Substitutions in a minibinder against a Draconibacterium nitroreductase family protein

The starting design is an 85-residue, three-helix minibinder that lays its first helix across a nitroreductase family protein from Draconibacterium. All structures here are predicted, and every effect on binding is a computational judgement of the modelled interface, not a measurement.

Target sequence: MNRRNSLKAGASILAGLTVAPVLSATGKSLASASDDSFWEVVKNRRSVRAYKSDPVSDADLKKIVDAARMAPTAGNQQPWKFLVITDKKKIEALKNAKLKETEAYLTDTKKLQGEELKKQLDENEKQLSKGYLSAPAYIVVLTDNNSTYPQYNHWDGPLAAANLMLAARALGYGTVHITDSFSEDLTRKVFNIPENYTRVCFTPVGVPVEWPEKEKRAFDEFVVNNSF

Starting binder sequence: SDMDDMNLFEIISLHQKLLRDAKENEEILAEHPSPELAAILAENKAVFDQLAPSSDKKEMIRLMKQLLRLTHQFDQQYIKELAAQ

Co-folded model of the target and the binder:
């Protein structure tokens, strides 16, 4: 599934749901659910691109996916599948496949060779290993093109992804909606995702190295009352 | 801009994405001939032609911003034409 099919459905899905965090990941298990309000979770969720190696428990991953699957859907169709990846061998395979694409780009498009090629490949591997692929866990959110109302998958899927990211934040984990860095075709091939699924979201899940600061524009820029 | 803060991995990944989109848009045009889509794709190609292997980060980002706008214009025009069928 690719951009062409998304365009034929008349929708584009954008990344970038971001809220400023207040809570710090201090190594305690998450503040209990009773210590965090929903509003603090929403305000404090951030796109995190570097993660500590601290484990994410199977119980926490289950809570995150359970929250994701509770999102609203057209006709209660629940058109999704959640691929949970904790196997480091699968993530290493994704890294190697991405680096192959990067090498082809550097040789064929940038015309690099020799020491400059090696230098840029090494830097790309470093940035990837310390960044997007530094987390202990990953989730792929998928929608089934064979759902009851497939024309509404593009609304349903992103709602599950939003719930997923908020639940992760409530547990003290960072996430990021990865879009351009790993093509849908790349993750499909590496993870053997069947052709009937469309990727909605690919995200790490882990304890952040740090919570990013992001400026939010003023409320009144986004709100119109009763009419334009 | 957030694009101005991209690291090398992100810049390369975005350029790869733009190349894939251009190829897909050529396939779309072949299946759905349209003078309006052809004009947008021709402009897109002209911007790609300005990207030299020696282009530095600043020039790559400048040209990739133009390519993102043109890809969006292509998408919007294609959606409009499909809706008119």
């Amino acid at each position: 599934m690719n951009r062409r099919n998304s365009l034929k459905a008349g929708a584009s899905i954008l990344a970038g749901l971001t809220v400023a965090p207040v809570l710090s990941a201090t190594g305690k298990s998450l503040a209990s659910a009773s210590d965090d309000s929903f509003w603090e979770v929403v305000k404090n969720r951030r796109s995190v691109r570097a993660y500590k190696s601290d484990p994410v428990s199977d119980a926490d991953l289950k809570k995150i996916v359970d929250a994701a699957r509770m999102a609203p859907t057209a006709g209660n169709q629940q058109p999704w599948k959640f691929l949970v990846i904790t196997d480091k061998k699968k993530i290493e395979a994704l890294k190697n496949a991405k680096l192959k694409e990067t090498e082809a780009y550097l040789t064929d498009t940038k015309k690099l060779q020799g020491e400059e090629l090696k230098k840029q490949l090494d830097e790309n591997e470093k940035q990837l290993s310390k960044g997007y692929l530094s987390a202990p866990a990953y989730i792929v959110v998928l929608t089934d093109n064979n759902s009851t109302y497939p024309q509404y998958n593009h609304w349903d899927g992103p709602l599950a992804a939003a719930n997923l990211m908020l639940a992760a934040r409530a547990l003290g984990y960072g996430t990021v909606h990865i879009t351009d860095s790993f093509s849908e075709d790349l993750t499909r091939k590496v993870f053997n995702i069947p052709e009937n699924y469309t990727r909605v979201c690919f995200t790490p899940v882990g304890v952040p190295v740090e919570w990013p600061e992001k400026e939010k524009r003023a409320f009144d820029e986004f709100v119109v009352n009763n009419s334009f | 801009s957030d694009m101005d803060d991209m690291n090398l991995f992100e810049i390369i990944s975005l350029h790869q994405k733009l190349l894939r989109d251009a190829k897909e848009n050529e396939e779309i045009l072949a299946e759905h001939p349209s003078p309006e889509l052809a004009a947008i794709l021709a402009e897109n190609k002209a911007v790609f032609d300005q990207l030299a292997p020696s282009s530095d980060k600043k020039e790559m980002i400048r040209l990739m911003k133009q390519l993102l706008r043109l890809t969006h214009q292509f998408d919007q025009q294609y959606i409009k034409e499909l809706a008119a069928q």

Near the start of helix 1, binder Phe9 sits in a pocket formed by target Lys98, Asn124, Leu128, Tyr132, Ser181 and Phe182. Binder Ile12, His15 and Gln16 gather around target Tyr105. Farther along, acidic binder side chains pair with target Arg3 and Arg4. Helix 3 rests against target Leu7 and Lys8, and the loop before it meets target Lys110. This design is the first lead.

Trial 1, Glu10Gly + Ile12Leu, comes out behind in the prediction. In the current lead, Glu10 hydrogen-bonds to target Tyr132 and Ile12 lies against target Tyr105, but the variant cannot be placed reliably. Glycine removes a hydrogen-bonding group and tends to loosen helices, though leucine's different shape may also contribute.

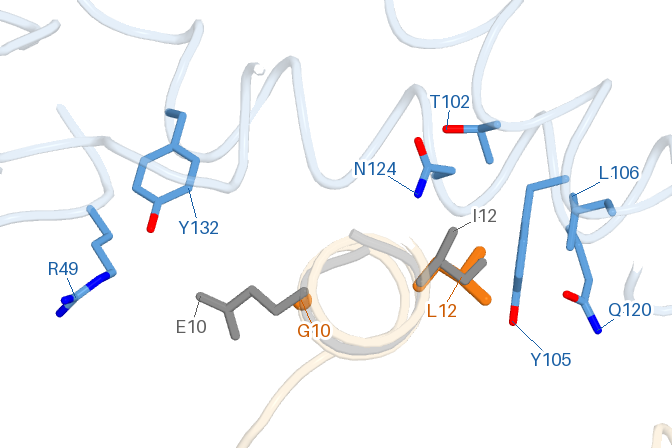
Glu10Gly + Ile12Leu near target Tyr105 and Tyr132, with old side chains gray, new ones orange and target residues blue. The close-ups each come from a single predicted structure, whose polar contacts are dashed; the description keeps to bonds found in a majority of the models.

In trial 2, Leu8His + Phe9Leu leaves computed binding about level, and neither substitution is kept. Binder His8 gains a hydrogen bond to target Gln120, while Leu9 holds on to target Leu128 and Gln127 but loses the ring's wider packing. A smaller hydrophobic residue seems tolerable here, possibly with compensation from the histidine.

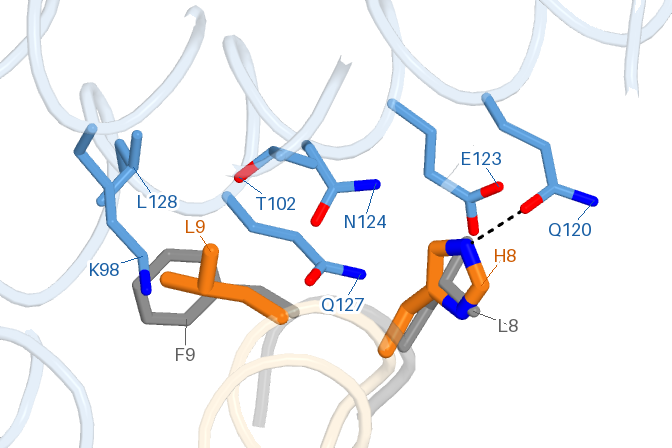
Leu8His + Phe9Leu with target Gln120, Gln127 and Leu128.

With Phe9Arg + Glu31Asp in trial 3, predicted affinity falls sharply. The substitutions replace the pocket's aromatic ring and shorten an acid paired with target Arg4, and no dependable binding mode emerges. A positive charge in a partly hydrophobic pocket beside target Lys98 is a plausible cause.

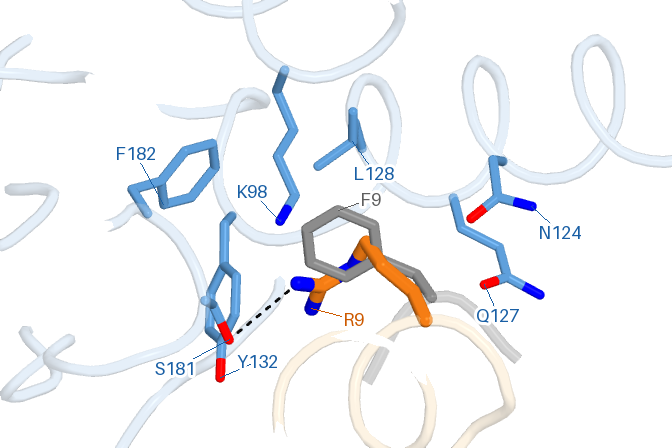
Phe9Arg among target Lys98, Leu128, Tyr132 and Phe182.

Trial 4, Ile79Arg + Leu82Glu, is expected to make little difference and is not retained. Binder position 79 only grazes target Leu7 with either side chain, and Glu82 gives up the leucine's contact with target Lys8. This end of helix 3 appears to contribute little.

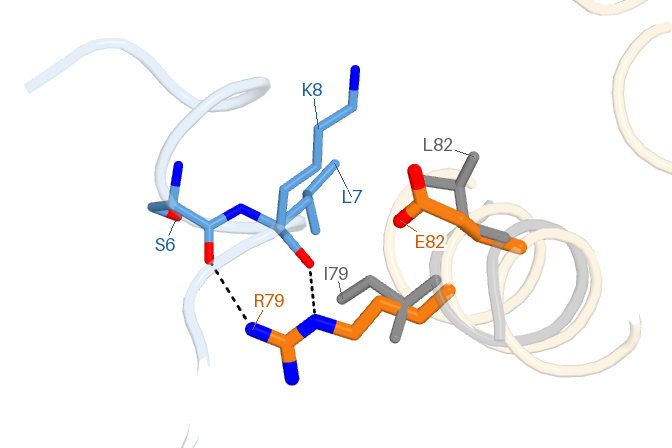
Ile79Arg + Leu82Glu near target Leu7 and Lys8, with the old binder overlaid on the new pose.

Glu24Asp + Glu27Met, in trial 5, roughly ties with the current lead in the prediction and is set aside. Binder Glu24 and Glu27 form salt bridges with target Arg3 and Arg4 respectively, whereas neither replacement holds a lasting contact. Other nearby binder acids may make these pairs dispensable.

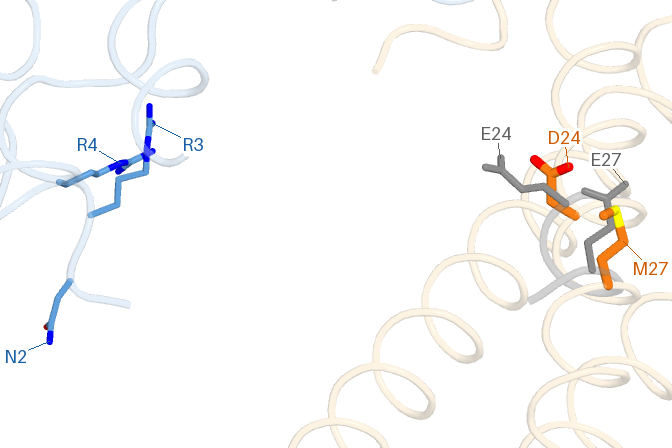
Glu24Asp + Glu27Met beside target Arg3 and Arg4.

The trial 6 variant, Phe9Lys + Ile12Thr, is expected to be a much weaker binder. Hydrophobic side chains that face target Leu128 and Tyr105 become charged and polar, and the binder's position turns uncertain. The loss of nonpolar surface at either site could be responsible.

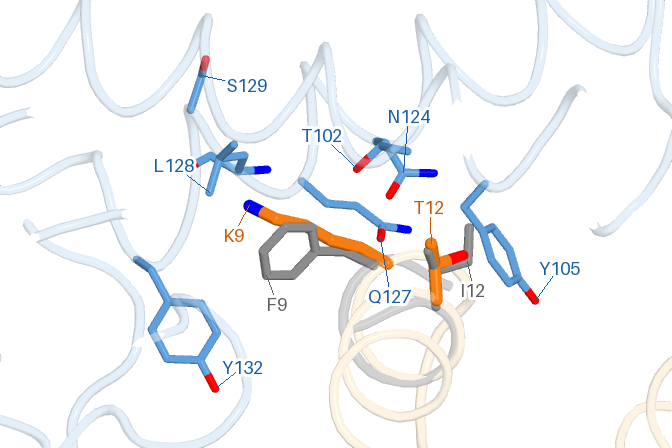
Phe9Lys + Ile12Thr overlaid on the earlier design's pose, near target Tyr105, Leu128 and Tyr132.

Trial 7 makes Phe9Ser + Met60Tyr, and computed binding goes down steeply. Binder Met60 only brushes target Tyr105 and Lys110, whereas Phe9 is extensively packed. The variant has no convincing placement, probably because serine is too small and polar for the pocket, although Tyr60 is not tested alone.

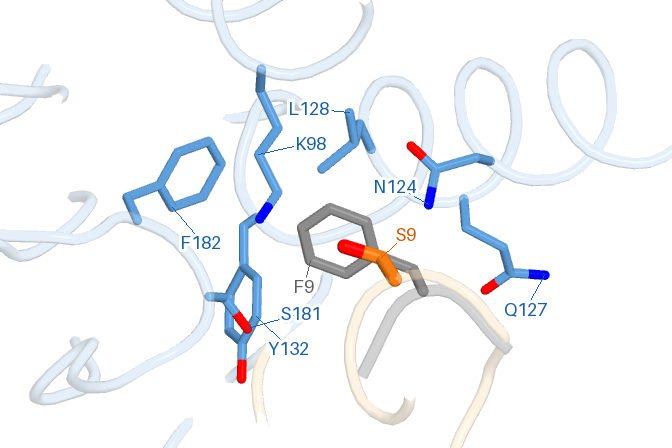
Phe9Ser among target Leu128, Tyr132 and Phe182.

In trial 8, Gln16Thr + Asp21Tyr is expected to hurt binding. Binder Thr16 loses glutamine's hydrogen bonds to target Lys98 and the Glu101 backbone, along with its contact with target Tyr105. Binder Tyr21 still touches target Arg3 but cannot form a salt bridge. Binder Ser13 and Lys17 gain polar bonds to target Asp180, apparently too little to offset these losses and looser contacts around binder Phe9.

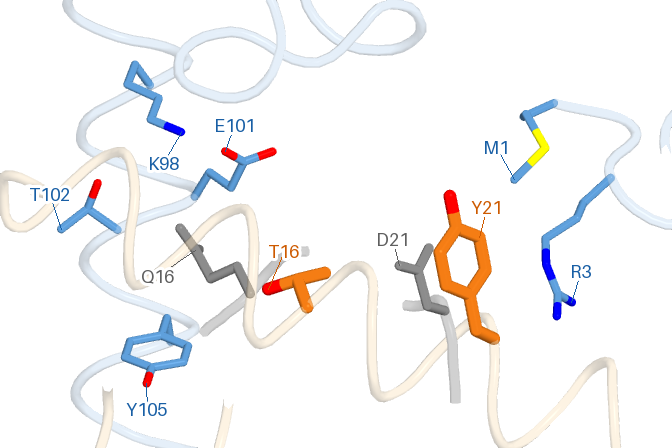
Gln16Thr + Asp21Tyr with target Arg3, Lys98, Glu101 and Tyr105.

Trial 9, Ile12Lys + Glu31Tyr, comes out far behind in the prediction. It replaces both a hydrophobic partner of target Tyr105 and an acidic partner of target Arg4, and the complex is no longer well defined. Either loss may matter, though the result fits a preference for isoleucine at binder position 12.

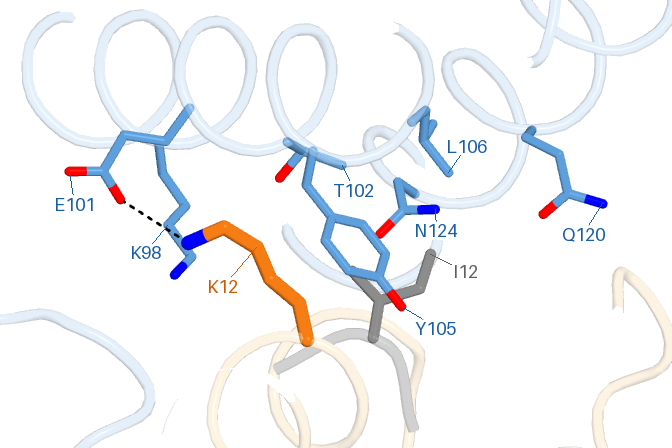
Ile12Lys near target Thr102, Tyr105 and Leu106.

With Arg20Ser + Ser55Glu in trial 10, predicted affinity hardly moves, so the current lead stands. Binder Arg20 has only marginal contact with target Asp180 and Ser183 to lose. Backbone hydrogen bonds to target Lys110 shift from binder Pro53 and Ser55 to Leu51 and Ser54, suggesting an adaptable loop.

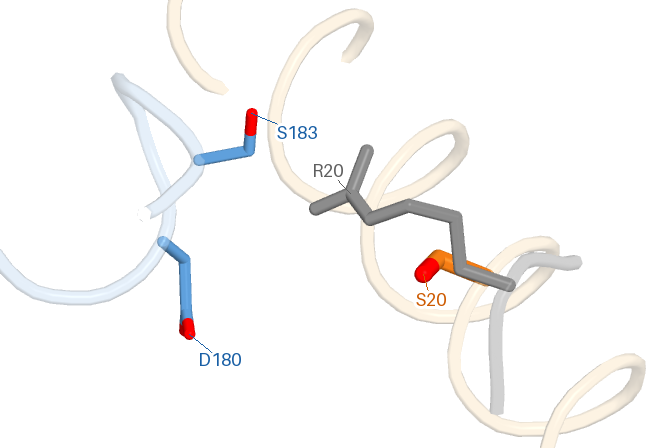
Arg20Ser beside target Asp180 and Ser183.

Trial 11 introduces Glu10Gln + Ser13Gln, and predicted affinity falls. In the current lead, Glu10 bonds to target Tyr132, while Ser13 bonds to target Lys98 and sits against target Ser181. The variant's placement is doubtful; glutamine may crowd the serine's site, or the lost charge may matter.

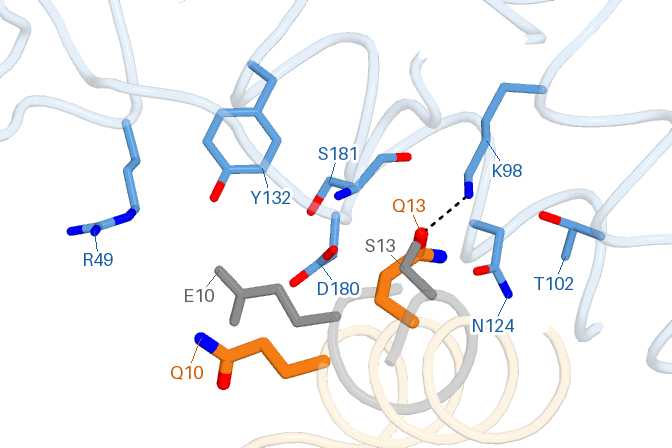
Glu10Gln + Ser13Gln with target Lys98, Tyr132 and Ser181.

Ser13Lys + Lys17Arg, in trial 12, is expected to hurt binding greatly. No reliable complex shows the new contacts. Arginine preserves the charge that binder Lys17 presents to target Asp180, so the likelier problem is a long, positive side chain replacing serine next to target Lys98. Crowding would fit both replacements of binder Ser13.

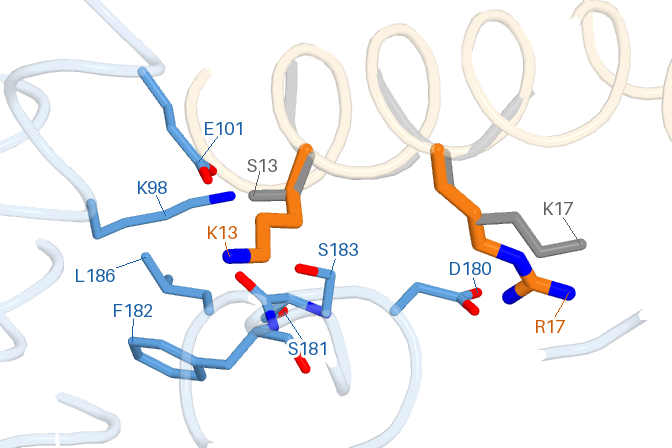
Ser13Lys + Lys17Arg overlaid on the earlier design's pose, near target Lys98, Asp180 and Ser181.

Trial 13 tests Glu24Asp alone; computed binding is essentially unchanged, and the substitution is dropped. The shorter acid scarcely reaches target Arg3, losing the salt bridge and a hydrogen bond to the backbone of target Arg4. As in trial 5, these contacts appear optional.

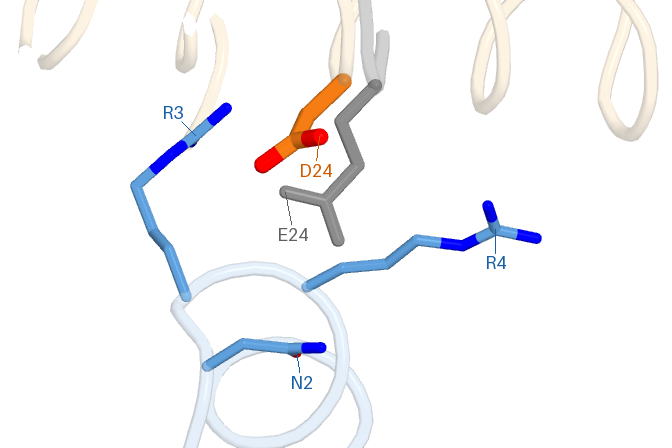
Glu24Asp beside target Asn2, Arg3 and Arg4.

With Gln16Met + Met60Glu in trial 14, predicted affinity rises sharply, and the variant becomes the current lead. Binder Met16 trades glutamine's hydrogen bonds for packing against target Glu101, Thr102 and Tyr105, a surface that seems to suit a long, flexible, nonpolar chain. Binder Glu60 turns a glancing contact with target Lys110 into a salt bridge, and binder Arg20 gains a hydrogen bond to the backbone of target Asp180. This trial cannot divide the credit between the substitutions.

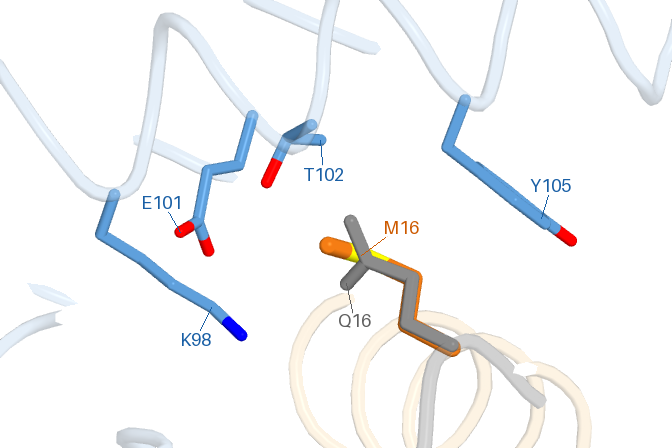
Gln16Met with target Lys98, Glu101, Thr102 and Tyr105.

Trial 15, His15Gln, comes out ahead in the prediction and is carried forward. Both side chains lie against target Tyr105 and hydrogen-bond to it. Binder Ile12 now also reaches target Leu106, while binder Ala52 loses a backbone bond to target Lys110. Glutamine may let the helix settle more closely.

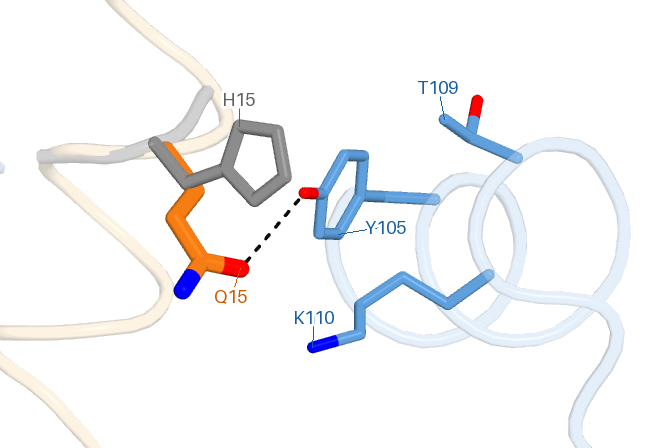
His15Gln near target Tyr105, Thr109 and Lys110.

In trial 16, His72Phe is expected neither to help nor to hurt, and it is not adopted. Neither side chain at this helix 3 position engages the target consistently, which fits the result.

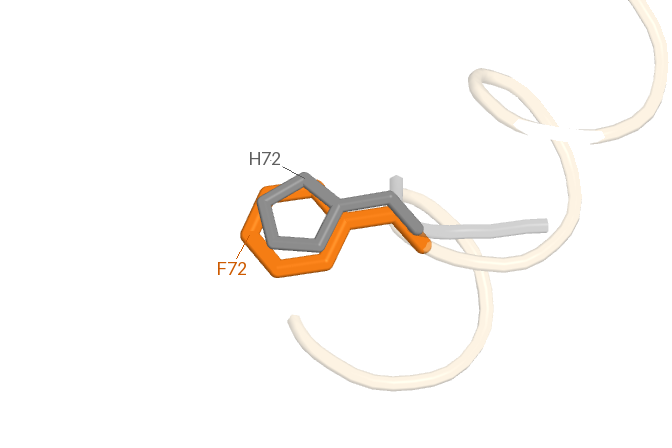
His72Phe, with no target residue close enough to draw.

The trial 17 variant, Asp2Asn + Ala22Ile, is expected to be a stronger binder and becomes the current lead. Neither position, in the opening loop or in helix 1, holds the target before or after, so direct contacts do not explain the gain. Elsewhere, binder Phe48 meets target Thr109 and binder Ala52 regains its bond to target Lys110, which may reflect an indirect adjustment.

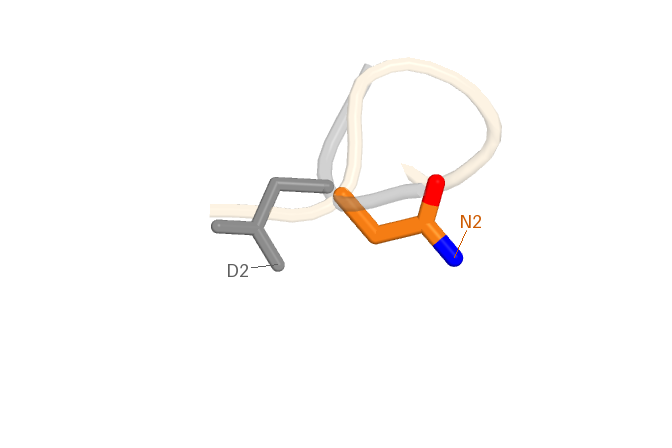
Asp2Asn, with the old binder overlaid on the new pose and no target residue close enough to draw.

Trial 18, Glu60Met + Ile79Thr, leaves computed binding about where it is, and the current lead stays. Binder Met60 forfeits the salt bridge to target Lys110, and Thr79 loses isoleucine's packing against target Leu7 and Ala11. Since undoing binder Glu60 seems to cost little, Met16 is the likelier source of the gain in trial 14, though it is never tested alone.

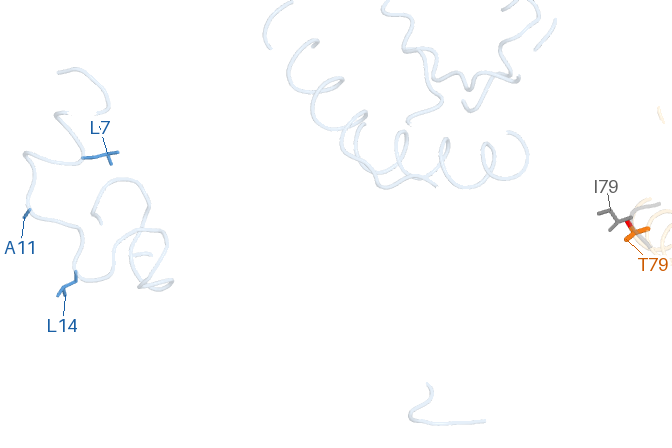
Ile79Thr near target Leu7, Ala11 and Leu14.

The best design overall is that of trial 17, carrying Asp2Asn + His15Gln + Gln16Met + Ala22Ile + Met60Glu. It comes out far ahead of the starting design in the prediction, and its interface is modelled with confidence.

Final binder sequence: SNMDDMNLFEIISLQMKLLRDIKENEEILAEHPSPELAAILAENKAVFDQLAPSSDKKEEIRLMKQLLRLTHQFDQQYIKELAAQ

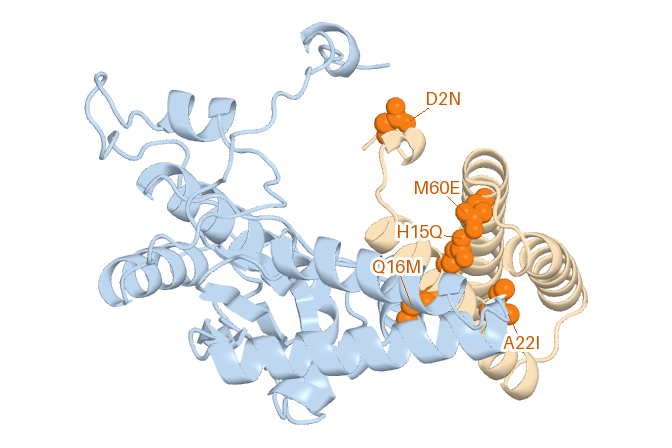
The final complex, with the target pale blue, the binder pale orange and side chains that differ from the start as orange spheres.

Against this target, the predictions favor an interface carried by the early and middle turns of helix 1. They favor a hydrophobic residue at binder position 9 in the pocket around target Leu128, with phenylalanine making broad contact and leucine tolerated alongside His8. Around target Tyr105, they favor binder Ile12, a hydrogen-bonding Gln15 and a long, nonpolar Met16. They also favor keeping binder Glu10 toward target Tyr132, a small Ser13 beside target Lys98 and, tentatively, Asp21 opposite target Arg3. Binder Asn2 and Ile22 are favored as a pair, for unclear reasons.

Most of these preferences rest on paired substitutions. With that limit, the predictions argue against charged or small polar residues at binder position 9, polar or charged ones at 12, bulky ones at 13 and glycine at 10. Binder Glu31 is safest kept, since it changes only in variants predicted to bind much more weakly. Binder positions 24, 27, 55, 72, 79 and 82 accept the replacements tried with little computed effect.